The target is a DUF6883 domain-containing protein from Nitrospira, possibly just one domain of it, and the binder is a 114-residue nanobody.

Target sequence: MKLSAETVISEDKLVRYLLVPQLRGDKSSFLRRSGYELSNAAHLLRDMRDQILPLDAIPLERNQFGQYYEIRGALKGPNGTILSVRTIWMTEHLSGTTKFITLIPDNGR

Starting binder: QVQLVESGGGLVQVGGSLRLSCVVSGSLFFLYTIGWYRQAPGKRREMVADIQSDGSTNYAGSVKGRFTISRDNAKKTSYLQMNNVKPEDTGVYYCRLDLEYSYWGQGTQVTVSS

The predicted pose of the binder on its target:
């Protein structure tokens, strides 16, 4: 299935989480391999919306807060490096809004 | 609904060992940060240990070197190995899952006796 084109990708999630170096659970080193950093967070947002969001979404668990989905895909960054990603999305029951949750490397499994 | 089931609590002598388990339902287990918390009567719930999806861990100073947190994604289970337990380790131990929202288990009682 396809997620809505109106799916929310929060810039705060990119600049406060994904692109911030962390001692534990760091996403920024992986994303930097393709040229994403804090200074170009809007580029990452556009690339996720243009390259990942239109791909087929697989429903995961439904819980008391909403329905989760996974989109696997290739993300080509500003320096041309292609990352294999697993992205997680959620449609909230209360609001009906679909939003980006997180991403991890897709090691092919 | 996300289900969390803690087990392995009980009575343990000072200096002894106990292993707690948190079994989680659902396909998102591999993404959760999993934490163990405890609450003694009259005290607030405190963090004991947590483990990120990448396997990195963090411990409260009071348990460092004595407790070990782990996760097994295939079994959708987190373990808290409690070694060299002390009277101050007595309390209800809760498993917590974190992603977009937090989910708590019902808790399992640990009682350390001399």
């Amino acid at each position: 299935m396809k997620l809505s084109a109106e799916t929310v990708i929060s810039e705060d999630k990119l600049v406060r989480y994904l692109l911030v170096p962390q001692l534990r659970g760091d996403k920024s080193s992986f994303l930097r391999r393709s040229g994403y950093e804090l200074s170009n967070a809007a580029h990452l947002l556009r690339d996720m919306r243009d390259q990942i969001l239109p791909l087929d979404a697989i429903p995961l668990e439904r819980n008391q807060f909403g329905q989760y989905y996974e989109i696997r895909g290739a993300l080509k960054g500003p320096n041309g490096t292609i990352l294999s990603v697993r992205t997680i999305w959620m449609t909230e029951h209360l609001s009906g809004t679909t939003k980006f949750i997180t991403l991890i490397p897709d090691n092919g499994r | 609904q996300v289900q969390l089931v803690e087990s392995g609590g009980g009575l343990v002598q000072v200096g002894g060992s106990l292993r707690l388990s948190c079994v989680v339902s659902g396909s998102l287990f591999f993404l959760y940060t999993i934490g163990w918390y405890r609450q003694a009567p009259g005290k607030r719930r405190e963090m004991v240990a947590d483990i990120q999806s990448d396997g990195s861990t963090n411990y409260a100073g009071s348990v460092k070197g004595r407790f070990t947190i782990s996760r097994d994604n295939a079994k959708k289970t987190s373990y808290l190995q409690m070694n060299n337990v002390k009277p101050e380790d007595t309390g209800v131990y809760y498993c917590r899952l974190d992603l977009e929202y937090s989910y708590w288990g019902q808790g399992t009682q640990v009682t350390v006796s001399s």

Numbering runs sequentially along each chain, with no antibody scheme. The site on the target includes loops at R24–D26 and Q64–F65, helix residues K13 and K27, and a strand surface carrying L60, E61, N63, Y68, R86, I88, I101, T102 and I104. Every structure and outcome here is a computed prediction, not a measurement. The starting binder is the first running best.

With L28F+S56R, the complex is likely far looser than with the running best. Before the change, binder L28 in CDR1 lies against target L60, E61 and Y68, and binder S56 in CDR2 rests on target R24. The variant cannot be placed reliably. Either larger side chain may crowd its site, and the arginine may repel R24.

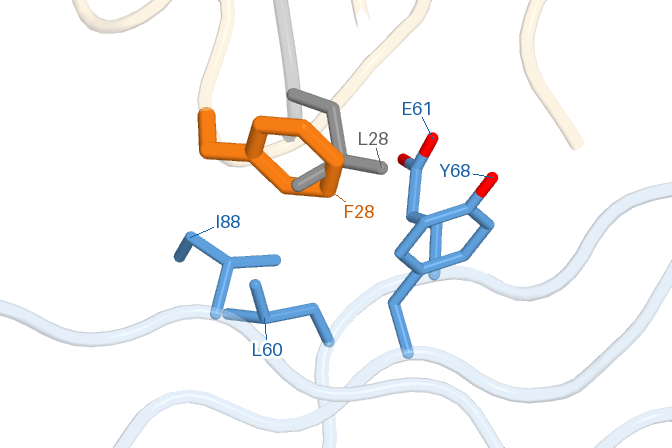
L28F beside target L60, E61, Y68 and I88, with the old side chain gray, the new one orange and target residues blue. Here and below, any dashes link polar atoms that lie close in one sampled model; a bond that most other predictions lack is treated as absent in the text.

Relative to the running best, G26N+D54S+Y101L+S102V makes the predicted interaction much weaker. Binder G26 and S102 only graze the target, but D54 hydrogen-bonds to the target G25 backbone, and binder Y101 meets target F65 and M90 while bonding to E92. Leucine cannot make that last bond, though without a dependable model of the complex the cause stays open.

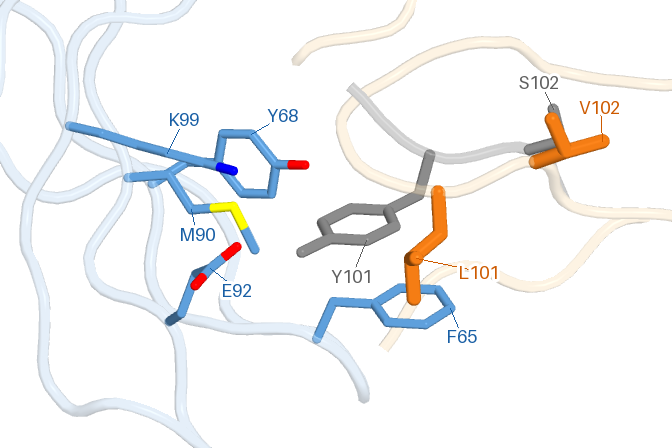
Y101L+S102V laid onto the earlier pose, near target F65, Y68, M90, E92 and K99.

Scored L31I+T57W. Predicted verdict: gain. Binder I31 keeps leucine's contacts with target I88 and I104 and adds T102, so branching nearer the backbone may suit this largely hydrophobic surface. Binder position 57, previously just brushing target R24, now hydrogen-bonds to it through the backbone. Binder F30 also reaches target I88. Both mutations carry forward, their contributions unseparated.

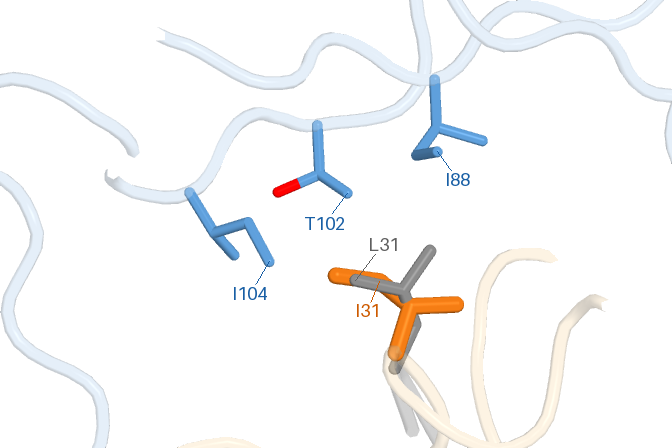
L31I beside target I88, T102 and I104.

The Q52D+W57T variant is predicted to bind the target much worse. Binder position 52 trades its packing against target R24 for a hydrogen bond to the G25 backbone, and reverting binder 57 loses the backbone bond to R24. An acid near arginine looks attractive, but aspartate forms no salt bridge here, perhaps because it is too short.

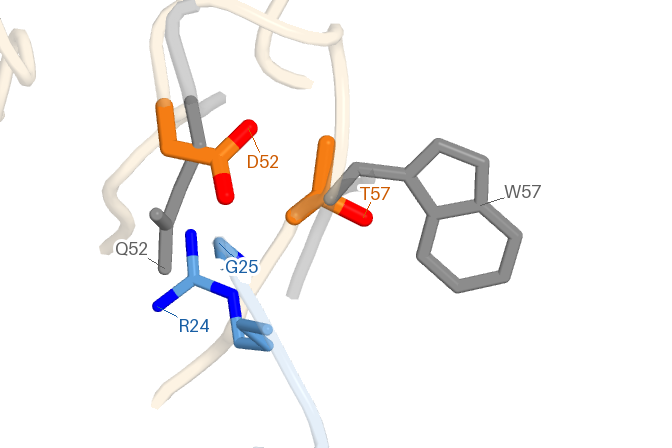
Q52D+W57T beside target R24 and G25.

If S56L+L99T goes ahead, the running best is expected to remain much the better binder. Binder L99 in CDR3 covers target Y68 and I101, and threonine offers less hydrophobic surface for that job. Leucine at binder 56 may also crowd target R24. Both ideas are tentative, as the variant finds no convincing binding mode.

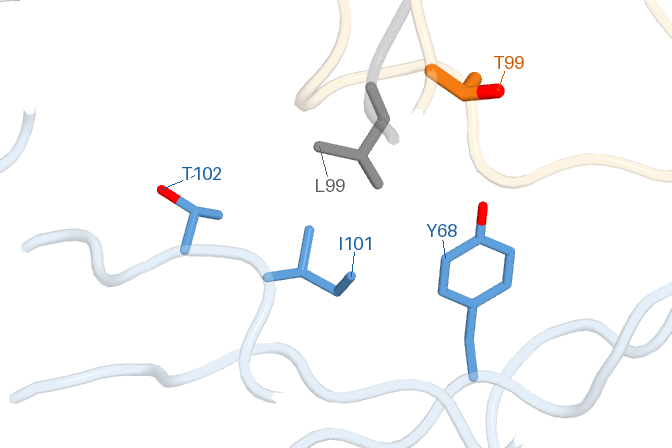
L99T beside target Y68, I101 and T102.

The complex bearing S53W+N58E is likely tighter than that of the running best. Binder S53 hardly reaches target I104, whereas tryptophan spreads over target G25, K27, I104 and P105 and hydrogen-bonds to the G25 backbone. Binder E58 keeps asparagine's packing against target R24 and adds a salt bridge. Broader burial and complementary charge plausibly both help, and both mutations are kept.

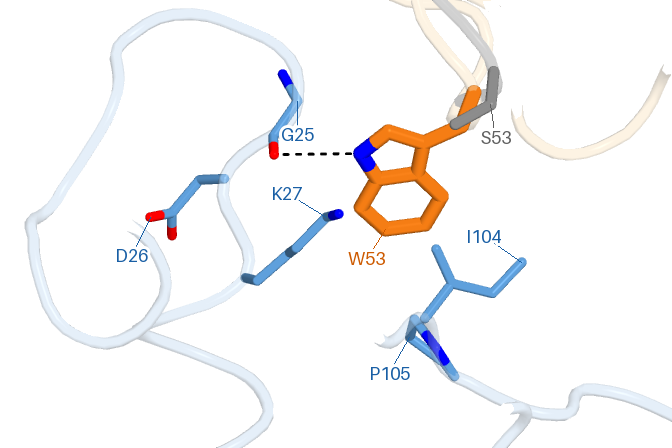
S53W beside target G25, D26, K27, I104 and P105.

Against the running best, F30E+W53K+W57D+Y101V makes the modelled interaction far weaker. Binder 30 exchanges aromatic packing over target R86, I88 and I104 for a salt bridge to R86. Binder K53 retains only target I104 from the tryptophan's footprint. Binder 57 remains peripheral, and V101 still meets target F65. The new charge pair apparently cannot repay the loss of both aromatic surfaces.

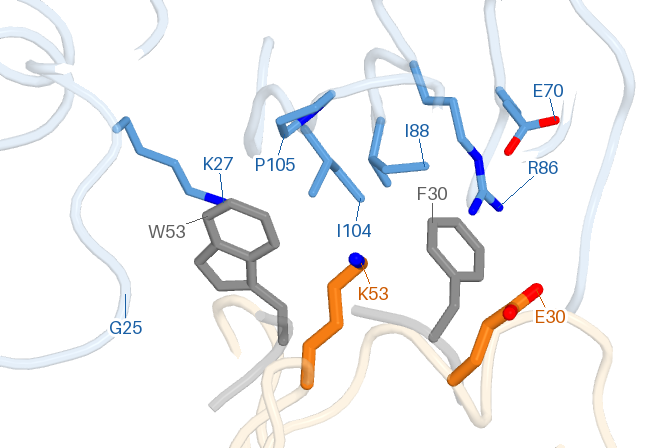
F30E+W53K beside target G25, K27, R86, I88, I104 and P105.

Scored W57K+E100D. Computed verdict: neutral. By now binder 57 only skims target R24, whether tryptophan or lysine. Binder D100 loses glutamate's salt bridge to target K99, but keeps the I101 contact and Y68 hydrogen bond while settling against Y68. The changes may offset each other, and neither mutation is kept.

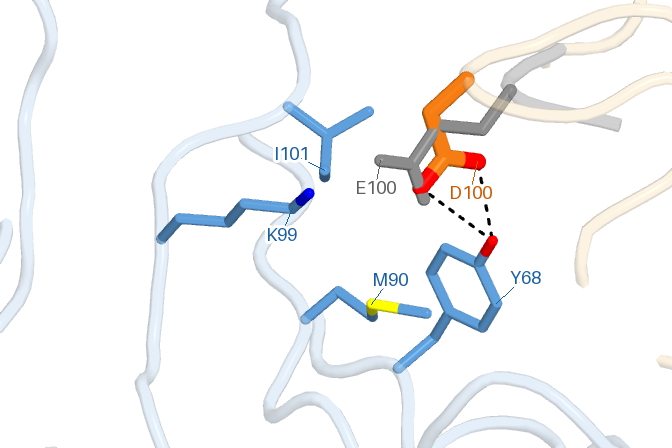
E100D beside target Y68, M90, K99 and I101.

The L28P+Q52E+D98T+Y101N variant is predicted to bind the target better. Binder E52 preserves glutamine's packing against target R24 and G25 and adds the R24 salt bridge that aspartate missed. Binder P28 holds target E61 and Y68 but gives up L60, I88 and the backbone bond to E61; it may compensate by stiffening CDR1. Binder T98, like the aspartate before it, has no lasting contact, and N101 lets go of target F65. Meanwhile, binder V2 and G26 gain backbone hydrogen bonds to target Q64 and N63, respectively. All four mutations carry forward, with none singled out for credit.

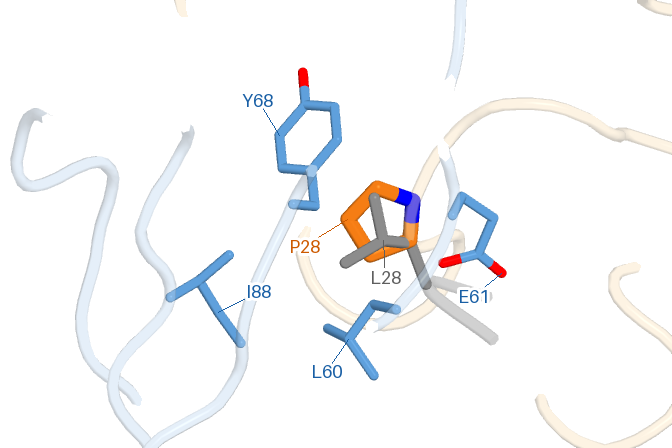
L28P beside target L60, E61, Y68 and I88.

If S27K+I31P goes ahead, the running best is predicted to outperform it by a wide margin. Binder 27 goes from glancing contact to none that persists, and binder P31 keeps target I88 but swaps T102 for Y68. The nanobody shifts and loses its backbone bonds to target N63 and Q64. A second proline may distort CDR1.

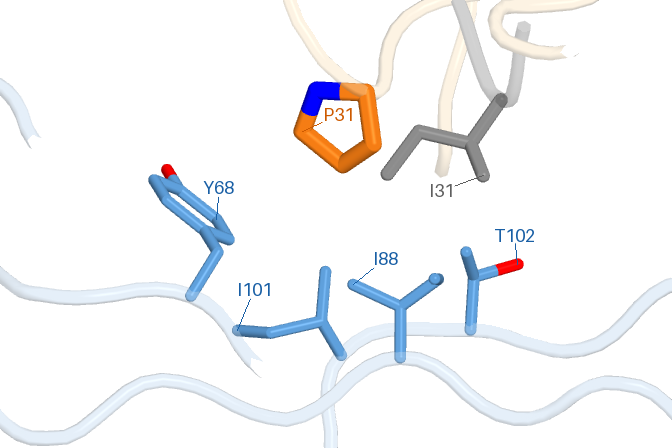
I31P beside target Y68, I88, I101 and T102.

With F30S+Y32R+D50Y+E52Y, the complex is likely much looser than with the running best. These mutations remove the binder F30 ring from target L60, R86, I88 and I104, replace binder Y32, which bonds to target Y68, and delete the acids at binder 50 and 52 that pair with target R24. No trustworthy arrangement emerges, consistent with disrupting both loops at once.

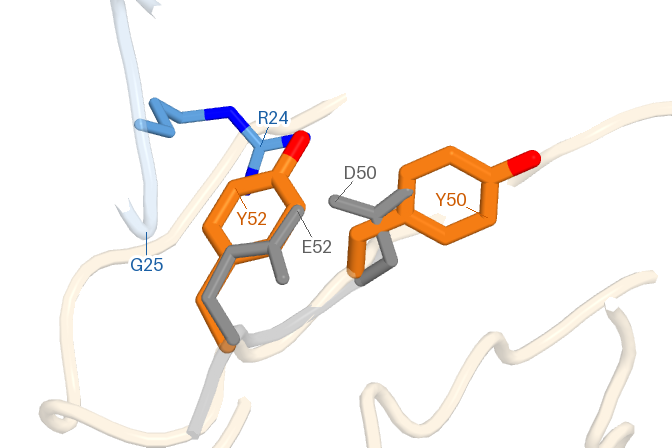
D50Y+E52Y laid onto the earlier pose, near target R24 and G25.

Relative to the running best, Y32V+D50P+D54N+S56T greatly weakens the computed interaction. Binder V32 cannot make tyrosine's hydrogen bond to target Y68, and binder P50 forfeits the salt bridge to target R24. Binder 54 stays marginal, while T56 retains packing on target R24 and the bond to G25 but drops its backbone bond to R24. Positions 32 and 50 look the likelier causes.

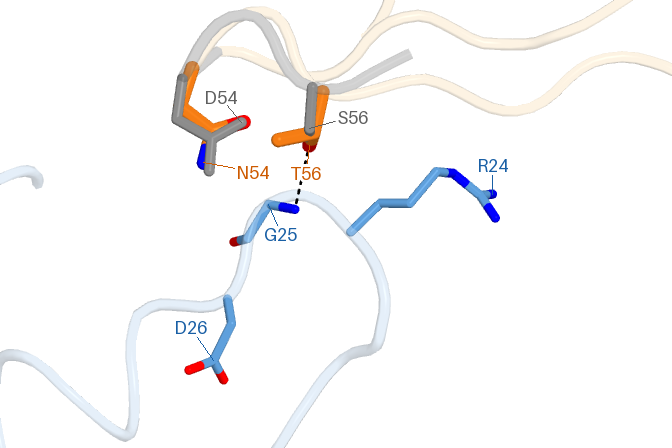
D54N+S56T beside target R24, G25 and D26.

Scored S27N+S56G. Predicted verdict: neutral. Binder N27 turns a light touch into a hydrogen bond with target N63. Binder G56 keeps the backbone bond to target R24 but loses serine's packing and its bond to target G25, which binder D54 now engages. Gains and losses seem to balance, and the running best stands.

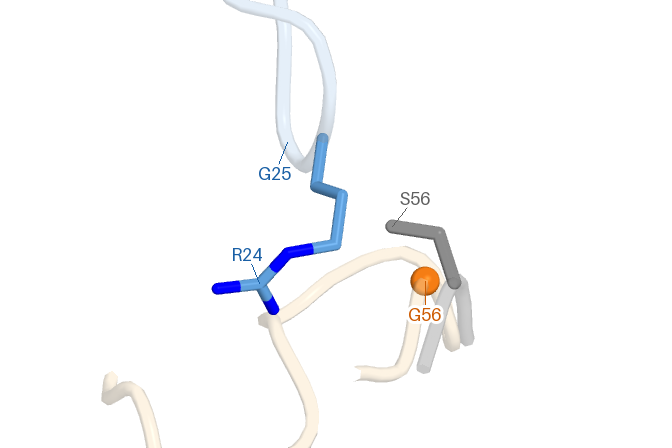
S56G beside target R24 and G25.

The P28A+I31W variant is modelled to bind the target far worse. Binder W31 extends beyond target I88 and T102 to E70, R86, T87 and I104, hydrogen-bonding to E70. Binder A28 regains a backbone bond to target E61 but leaves Y68, and the binder's backbone bonds to target N63 and Q64 disappear. The wider footprint may come at the cost of how CDR1 sits.

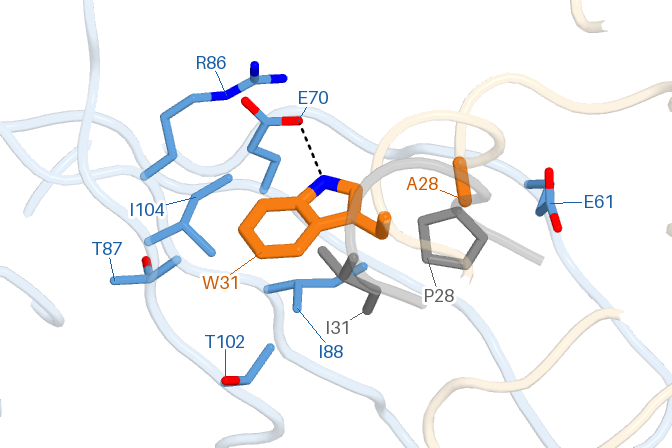
P28A+I31W beside target E61, E70, R86, I88, T102 and I104.

If G26E+S56A goes ahead, the running best is expected to stay far ahead as a binder. Binder E26 keeps the backbone bond to target N63 and adds packing there, while binder A56 retains only its backbone bond to target R24. Elsewhere, binder V2 leaves target N63 and Q64, and binder Y32 loses its bond to target Y68. Since glycine at 56 is tolerated alongside S27N, suspicion falls more on G26E.

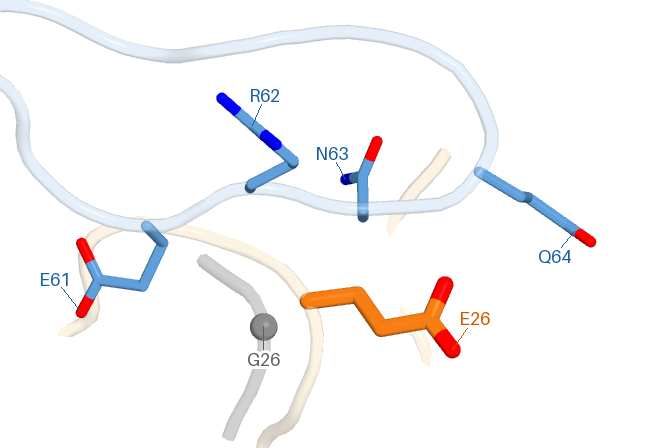
G26E beside target E61, R62, N63 and Q64.

The complex bearing S27N+S56T is likely about as tight as that of the running best. Binder N27 again bonds to target N63, and binder T56 keeps serine's contacts except the backbone bond to target R24. This suggests S56T is not the main liability in Y32V+D50P+D54N+S56T. Neither mutation is adopted.

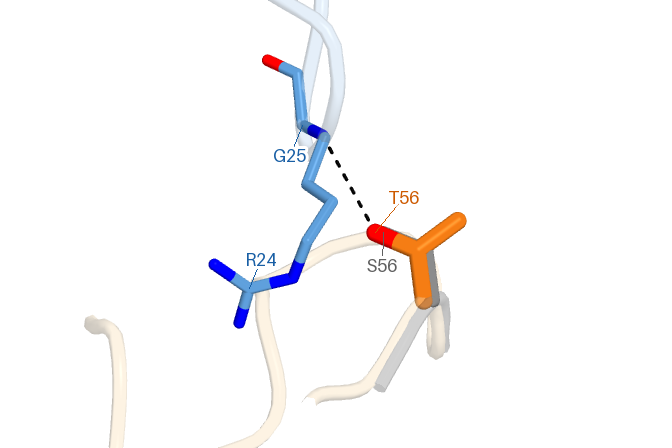
S56T beside target R24 and G25.

Compared with the running best, F30V+Y103F makes the predicted interaction weaker. Binder V30 reaches only target I104, where phenylalanine also covers L60, R86 and I88. Binder 103 rests on target F65 with or without its hydroxyl, so the shrunken side chain at 30 is the more plausible cause.

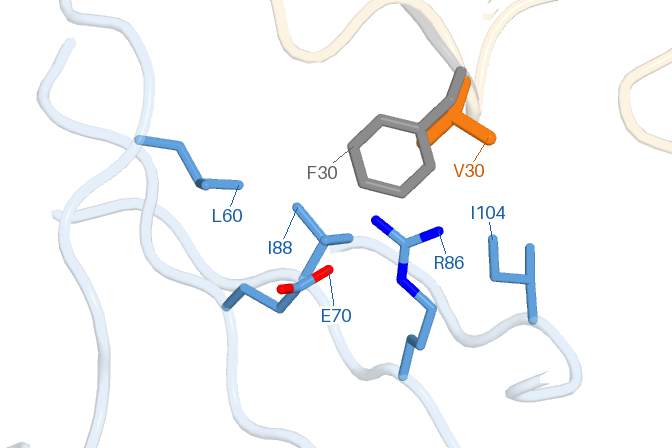
F30V beside target L60, E70, R86, I88 and I104.

Scored P28R+Y103T. Modelled verdict: large loss. Binder R28 abandons proline's packing against target E61 and Y68 for contact with L60 and a backbone bond to E61. Binder T103 no longer holds target F65. As in the P28A variant, the backbone bonds to target N63 and Q64 vanish, hinting that proline helps position this edge of the binder.

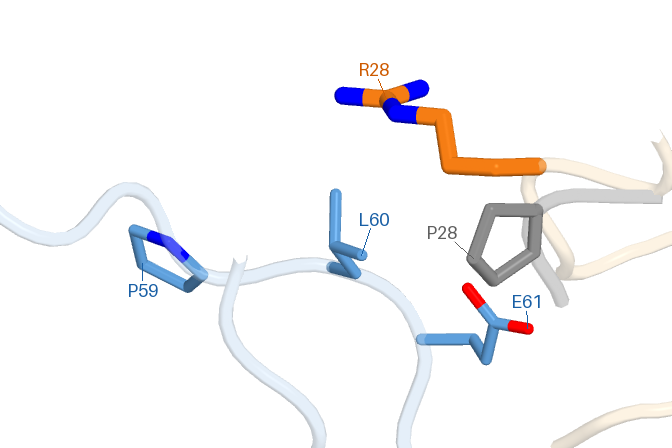
P28R near target P59, L60 and E61, with the old binder laid onto the new pose.

The I31L+E52M+W53S+W57K variant is predicted to bind the target much worse. Binder L31 keeps target I88 but trades T102 for Y68. Binder M52 still lies against target R24 and G25, yet has no charge for a salt bridge. Binder S53 loses the tryptophan's whole patch, and 57 stays peripheral. The losses at 52 and 53 offer the simplest explanation, though neither is isolated.

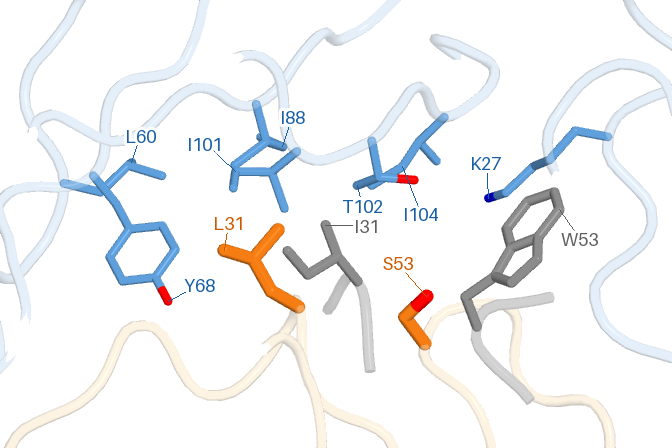
I31L+W53S beside target K27, Y68, I88, T102 and I104.

The overall best design is the starting binder with L28P+L31I+Q52E+S53W+T57W+N58E+D98T+Y101N. It is predicted to bind far better than the start, with a confidently modelled interface.

Final binder: QVQLVESGGGLVQVGGSLRLSCVVSGSPFFIYTIGWYRQAPGKRREMVADIEWDGSWEYAGSVKGRFTISRDNAKKTSYLQMNNVKPEDTGVYYCRLTLENSYWGQGTQVTVSS

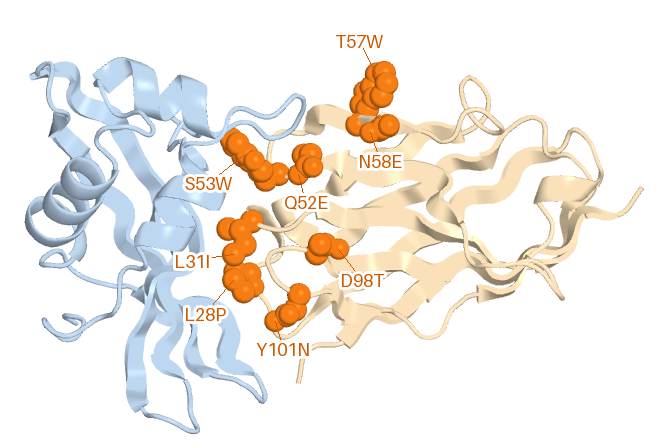
The whole final complex, with the target pale blue, the binder pale orange and side chains that differ from the start as orange spheres.

The predictions favor a binder that surrounds target R24 with acids and covers the strand surface with hydrophobic side chains. Binder D50, E52 and E58 supply the charge, with glutamate's reach apparently useful at 52. Binder F30 and I31 cover the patch around target I88, and W53 spans from target G25 and K27 to I104 and P105. At the edge, the favored arrangement has binder P28 and Y32 against target Y68, the backbones of binder G26 and V2 bonded to target N63 and Q64, and an aromatic ring at binder 103 on target F65.

Because mutations come in groups, the things to avoid are inferences. The predictions disfavor variants that remove the rings at binder 30 or 53, strip the acids facing target R24, put proline or tryptophan at binder 31, or replace P28 with alanine or arginine. They also favor keeping glycine at binder 26 and a small residue at 56. An added salt bridge or a larger footprint does not ensure better predicted binding when existing packing or backbone bonds are lost along the way.